Q: The target is a histidine phosphatase family protein from Flavobacteriales: MKKLILFRHGKSRWDEGLSDQFRSINDKGIERTHLSAKKLADILDFEPKHVFSSVATRAKETAEITKKIVFPDTTIQFEKELYTFSHLVLKNWIKSADNALDHLIIFGHNPAFTDIAYDLGSEFILNIPTSGVVWIEFDTDDWSEIIKGTTKHVILPKEL

The starting design is a 63-residue minibinder: MFREAAGGFDGLTAEEAMRRLSDEAEDPRYSVAIRVVFHLYEEGKLSEEEALARLRELREEFR

Backbone model:
């Protein structure tokens, strides 16, 4: 069994004069991330040990907020390859993961996340909003062999 | 350089513009439309300038 959790970064600012990689999350992003993280903590049924984030500031900030609630003892691994908007790049990264890892919790970006949820999940999700979370499970022991999983949970922060 | 030819969104590349609009969009229909432009651009069916033009139209439509 392999578990994939996609956590889209929080809503971000546009008014800082910073390049895209360095834009920070705004107050709504902070609030909605707390809501999604609390819900994720309530539904988790395993110890979250394998957490990865895009290097983008908004993803890093989202992951650090979520860490305090969901995985306070787990180190976040920051990955340049997760700063991607391409579902093909993201899918290749996921399929290349070490098979000793039985789960991946990933903080990242649309459209890659919505496209991955469509490609690999069992639920139709029109769009993963900022701070939205999608949890997909695969009946395999090999990340390179994932094709189609079961969407177990969808967290939409505006519905909380 | 393609960035200079693209000119729209104050010198952003098509990818940069799509990132900004995707994060800005609250309406799911707008989010989907942006995603379609990204797929067409990624597949080589739109040039960078064409993608930027389509994104400008979408931003105006969903203003």

What does the site look like?

A: The target offers a basic cluster (Arg8, Lys11, Arg23, Arg58), acidic residues (Asp20, Asp115, Asp119) and nonpolar surfaces (Trp14, Phe85, Pro111, Leu126). All structures and outcomes here are computed, not measured. The starting design has no reliable predicted position on the target.

Q: Would D23L be expected to hurt how this binder sticks?

A: Yes, it's predicted to hurt. With either Asp or Leu at this helix 1 position, the binder can't be placed confidently, so contacts offer no explanation. The starting design remains the current lead.

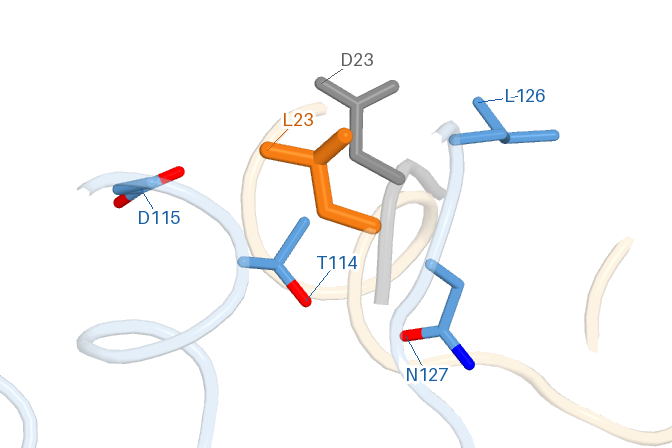
D23L, with the old binder laid onto the new pose, shows the old side chain in gray, the new in orange, and target Thr114, Asp115, Leu126 and Asn127 in blue. In every panel, a dashed line is a polar contact in that particular model; the text goes by what most predictions agree on, which may be fewer bonds.

Q: Is the V32M mutant predicted to bind worse?

A: No, about equally. Met32, in binder helix 2, rests against target Leu126, but that nonpolar contact brings no clear advantage, and the swap isn't kept.

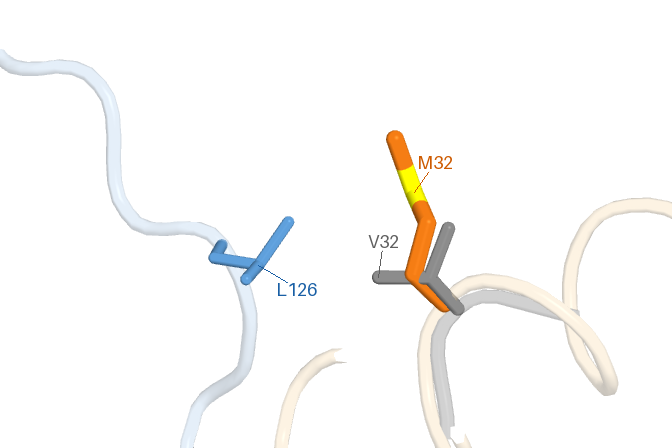
V32M is shown beside target Leu126.

Q: Would you expect S31A/H39R to loosen the binder's hold?

A: No, it's predicted to tighten it. The binder now has a defined pose, with helix 2 placing Ala31 against target Asn127. On the same helix, Arg39 lies against target His87 and Asp115 and forms salt bridges with Asp115 and Asp119. A long, positive side chain plausibly suits that acidic pair, though neither swap can take sole credit. This becomes the current lead.

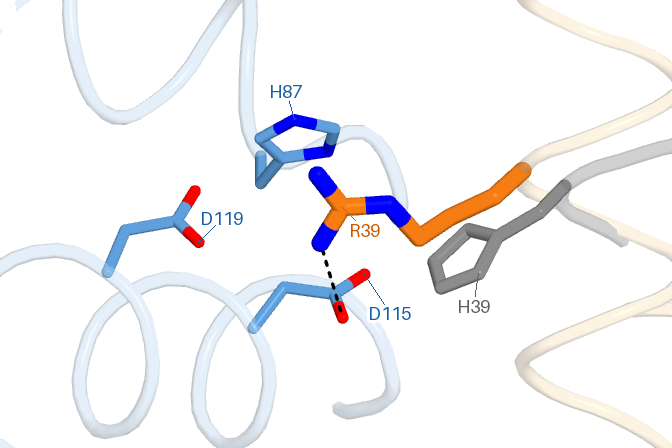
H39R is shown with target His87, Asp115 and Asp119.

Q: Is G44R predicted to strengthen or weaken binding?

A: Neither; predicted binding stays about the same. Neither Gly nor Arg at this binder loop position keeps contact with the target, which probably explains the indifference. Gly44 stays.

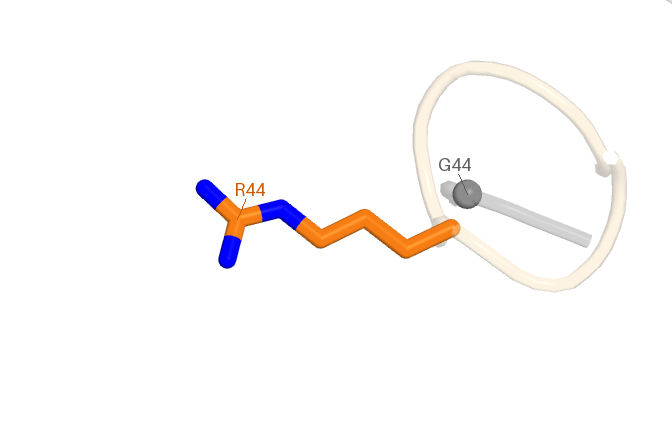
G44R is shown with no target residue near enough to draw.

Q: Would R19E/E42R hurt predicted binding?

A: Yes, it's expected to hurt. In the current lead, Arg19 on helix 1 pairs with target Asp20 and touches Phe85, while the binder's Glu42 on helix 2 hydrogen-bonds to target Ser86. With both charges reversed, the pose becomes uncertain. Disrupting either set of contacts could be responsible, and both swaps are dropped.

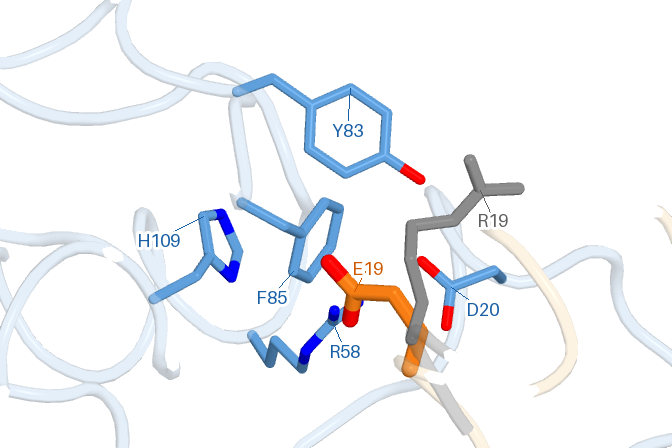
R19E, with the mutant laid onto the earlier pose, is shown near target Asp20, Arg58 and Phe85.

Q: Is the R19G mutant expected to bind worse?

A: No, it's predicted to bind far better. Gly19 gives up the salt bridge to target Asp20 and only grazes Phe85, which the binder's Phe38 also leaves. However, binder Glu15 now hydrogen-bonds to target Thr84 and the Phe85 backbone, and nestles against Phe85. Removing the bulky arginine seems to let helix 1 settle onto this target loop. R19G joins the current lead.

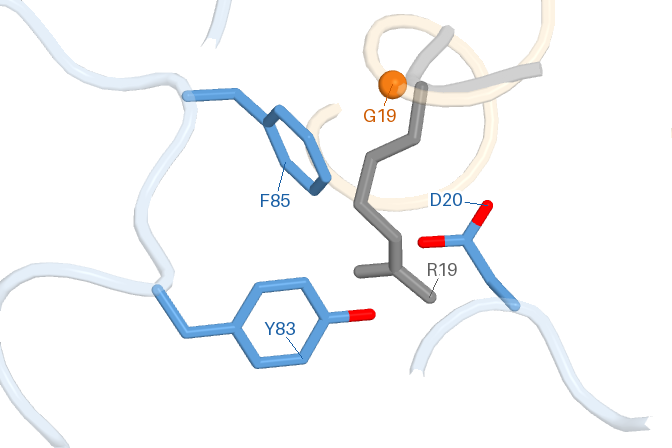
R19G is shown with target Asp20, Tyr83 and Phe85.

Q: Would you expect S22F/P28Q to loosen the hold?

A: Yes, the predicted hold loosens greatly. Ser22, on binder helix 1, touches target Asn110 and hydrogen-bonds through its backbone to Arg8. Phe22 reaches target Asn110 and Pro111 but lacks that bond. On helix 2, Gln28 meets target Leu126 as Pro28 does. The large ring may displace the backbone, or proline's rigidity may be missed; the pair can't separate these possibilities. Neither is kept.

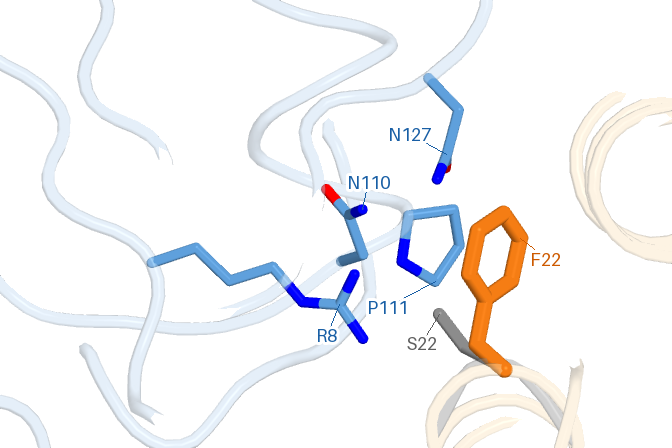
S22F is shown with target Arg8, Asn110, Pro111 and Asn127.

Q: Is E15L predicted to strengthen or weaken binding?

A: It's predicted to weaken it sharply. Leucine's side chain can't make Glu15's hydrogen bonds, and it merely brushes target Phe85 and Ser86. Packing is also lost between binder Arg35 and target Asp115, and between binder Phe38 and target Pro111. Glu15 appears to be a polar anchor, and it stays.

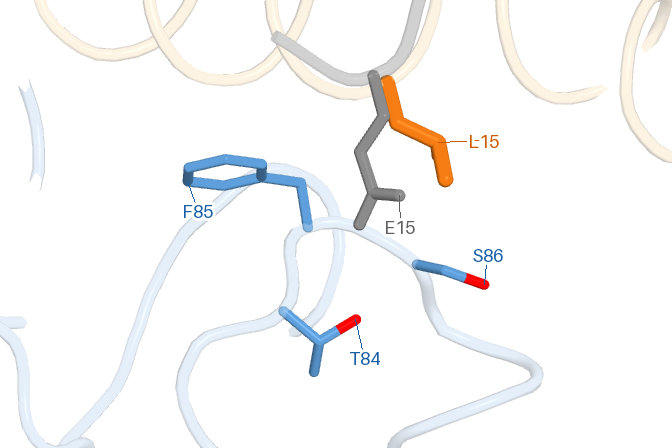
E15L is shown with target Thr84, Phe85 and Ser86.

Q: Would F38L hurt how the binder is predicted to stick?

A: Yes, it's predicted to hurt. Leu38, on helix 2, still touches target Pro111, but binder Met18 loses its contact there, even as Glu15 gains a hydrogen bond to the target's Ser86 backbone. An aromatic ring may fill this space better than a smaller, branched group. Phe38 stays.

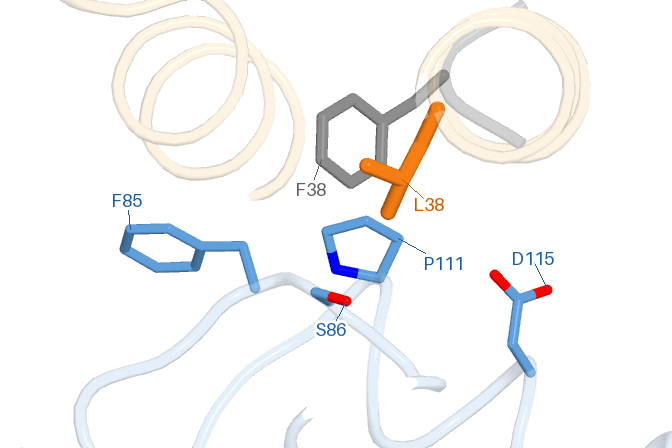
F38L is shown with target Phe85, Ser86, Pro111 and Asp115.

Q: Is the E15H/D23I mutant predicted to bind worse?

A: Yes, far worse. In the current lead, Asp23 forms salt bridges with target Arg8, Arg23 and Arg58, hydrogen-bonds to His9 and touches Trp14. Ile23 only leans on target Arg58. Binder His15 loses the glutamate's hydrogen bonds and scarcely reaches target Phe85, while binder Glu42 loses its bond to target His87. Both swaps seem to remove polar anchors, though their shares of the loss are unknown. Both are dropped.

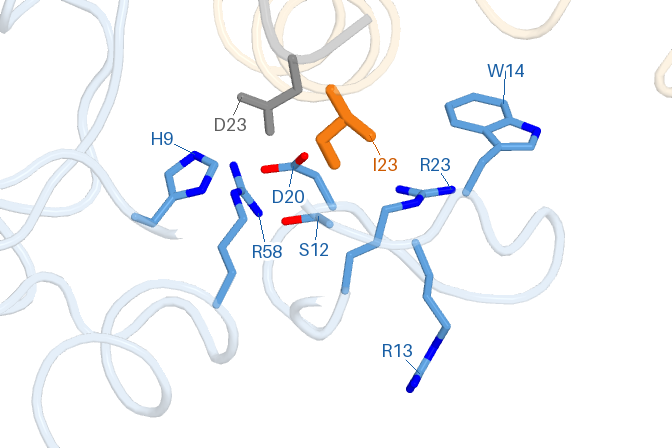
D23I is shown with target residues including His9, Trp14, Arg23 and Arg58.

Q: Would you expect E26P to loosen the hold?

A: Yes, it's predicted to loosen it a great deal. Glu26, in the loop between the binder's helices, forms a salt bridge with target Lys11, whereas Pro26 makes no lasting contact. Proline removes the charge and may also constrain the loop awkwardly. A new bond from binder Glu15 to the target's Ser86 backbone doesn't compensate, so Glu26 stays.

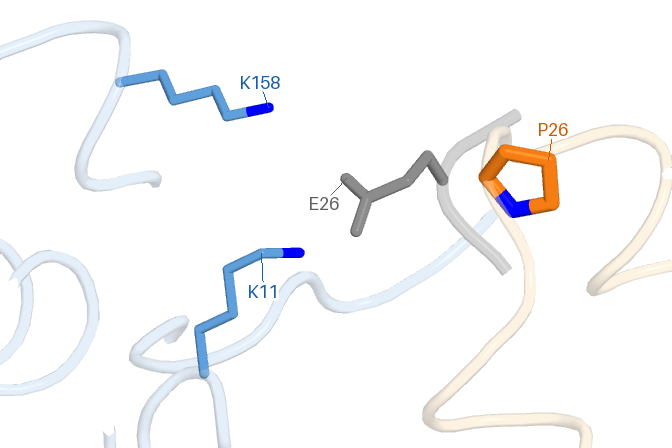
E26P is shown with target Lys11 and Lys158.

Q: Is E24L predicted to strengthen or weaken binding?

A: It's predicted to weaken it. Both Glu and Leu at this helix 1 position lie against target Trp14, so the contacts don't explain the difference. The current lead is unchanged.

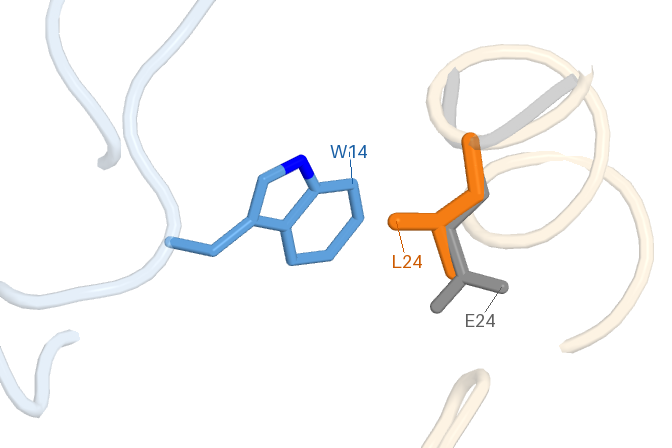
E24L is shown beside target Trp14.

Q: Would M18V hurt predicted binding?

A: No, it's expected to help, actually. Val18, on helix 1, sits against target Pro111 just as Met18 does, while binder Phe38 loses its contact with that proline. A compact nonpolar group may fit more easily, but no new contact accounts for the gain. M18V joins the current lead.

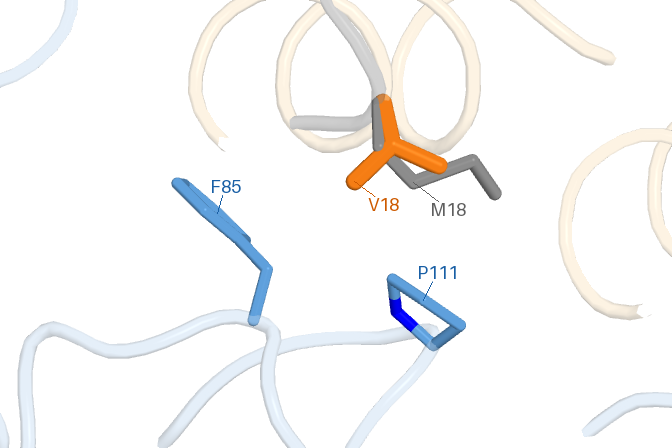
M18V is shown with target Phe85 and Pro111.

Q: Is the E26I mutant expected to bind worse?

A: Yes, the prediction is worse. Like proline, isoleucine loses the salt bridge to target Lys11 and finds no stable replacement. Two different uncharged residues faring poorly suggests that the charge itself matters. Glu26 stays.

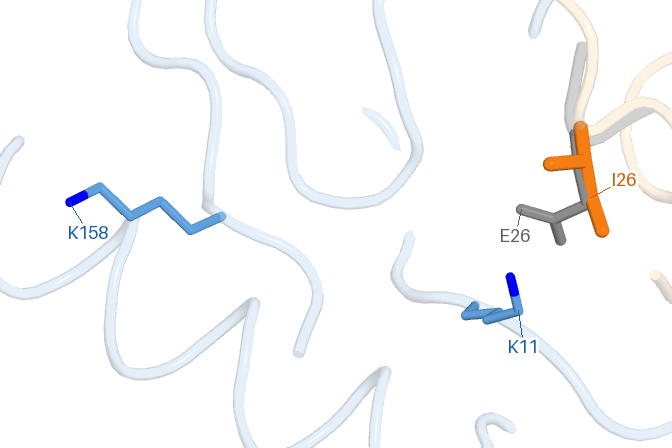
E26I is shown with target Lys11 and Lys158.

Q: Would you expect G19R/R39H to loosen the hold?

A: Yes, the modelled hold is much looser. Binder Arg19 returns to target Phe85, and Glu15 loses its contacts with the target's Thr84 and Phe85, supporting the idea that arginine crowds it out. Binder His39 hydrogen-bonds to target Asp115 but lacks the salt bridges to Asp115 and Asp119. New contacts from binder Arg35 and Phe38 don't make up the difference. Either reversal could contribute, and neither is kept.

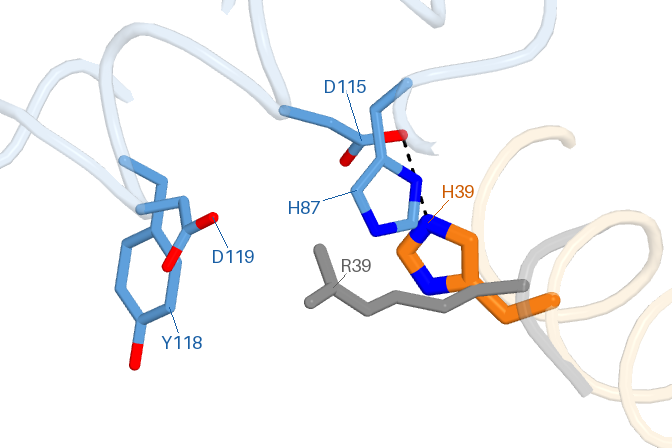
R39H is shown with target His87, Asp115, Tyr118 and Asp119.

Q: Is F38Y predicted to strengthen or weaken binding?

A: Neither; predicted binding is about the same. Both rings rest on target Ser86, consistent with an aromatic residue suiting this spot. Binder Glu15 loses its bond to the target's Phe85 backbone, and binder Ala31 leaves target Asn127, without a clear cost. Phe38 stays.

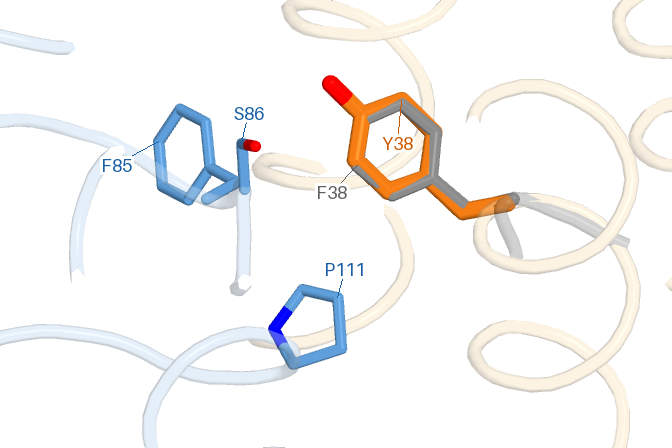
F38Y is shown with target Phe85, Ser86 and Pro111.

Q: Which design comes out best overall?

A: The M18V/R19G/S31A/H39R mutant, which has a confidently modelled interface and is predicted to bind far better than the start. Its sequence is: MFREAAGGFDGLTAEEAVGRLSDEAEDPRYAVAIRVVFRLYEEGKLSEEEALARLRELREEFR

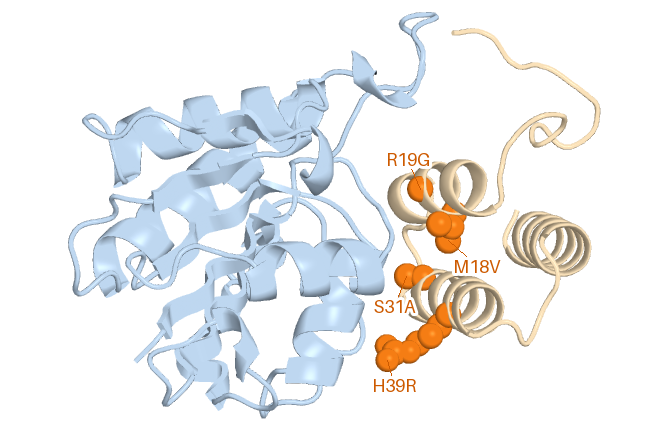
The final complex shows the target in pale blue and the binder in pale orange, with side chains that differ from the start as orange spheres.

Q: What does this target want from a binder?

A: The predictions favor acidic anchors on helix 1 and the following loop: Glu15 for target Thr84 and Phe85, Asp23 for the target's arginine cluster, and Glu26 for target Lys11. They also favor compact Val18 against target Pro111, and Gly19, which apparently leaves room for Glu15.

On helix 2, the favored design sets Arg35 against target Asp115, Arg39 against target Asp115 and Asp119, and Glu42 against target Ser86 and His87. Binder Pro28, Ala31 and Val32 cover target Leu126 and Asn127, while position 38 accepts Phe or Tyr.

The predictions argue against trading the acidic anchors or Glu24 for nonpolar residues, restoring Arg19, or putting Leu at 38. S22F/P28Q and R19E/E42R are disfavored as pairs. Overall, they favor matched charges and hydrogen bonds, with room to form them, over added nonpolar bulk.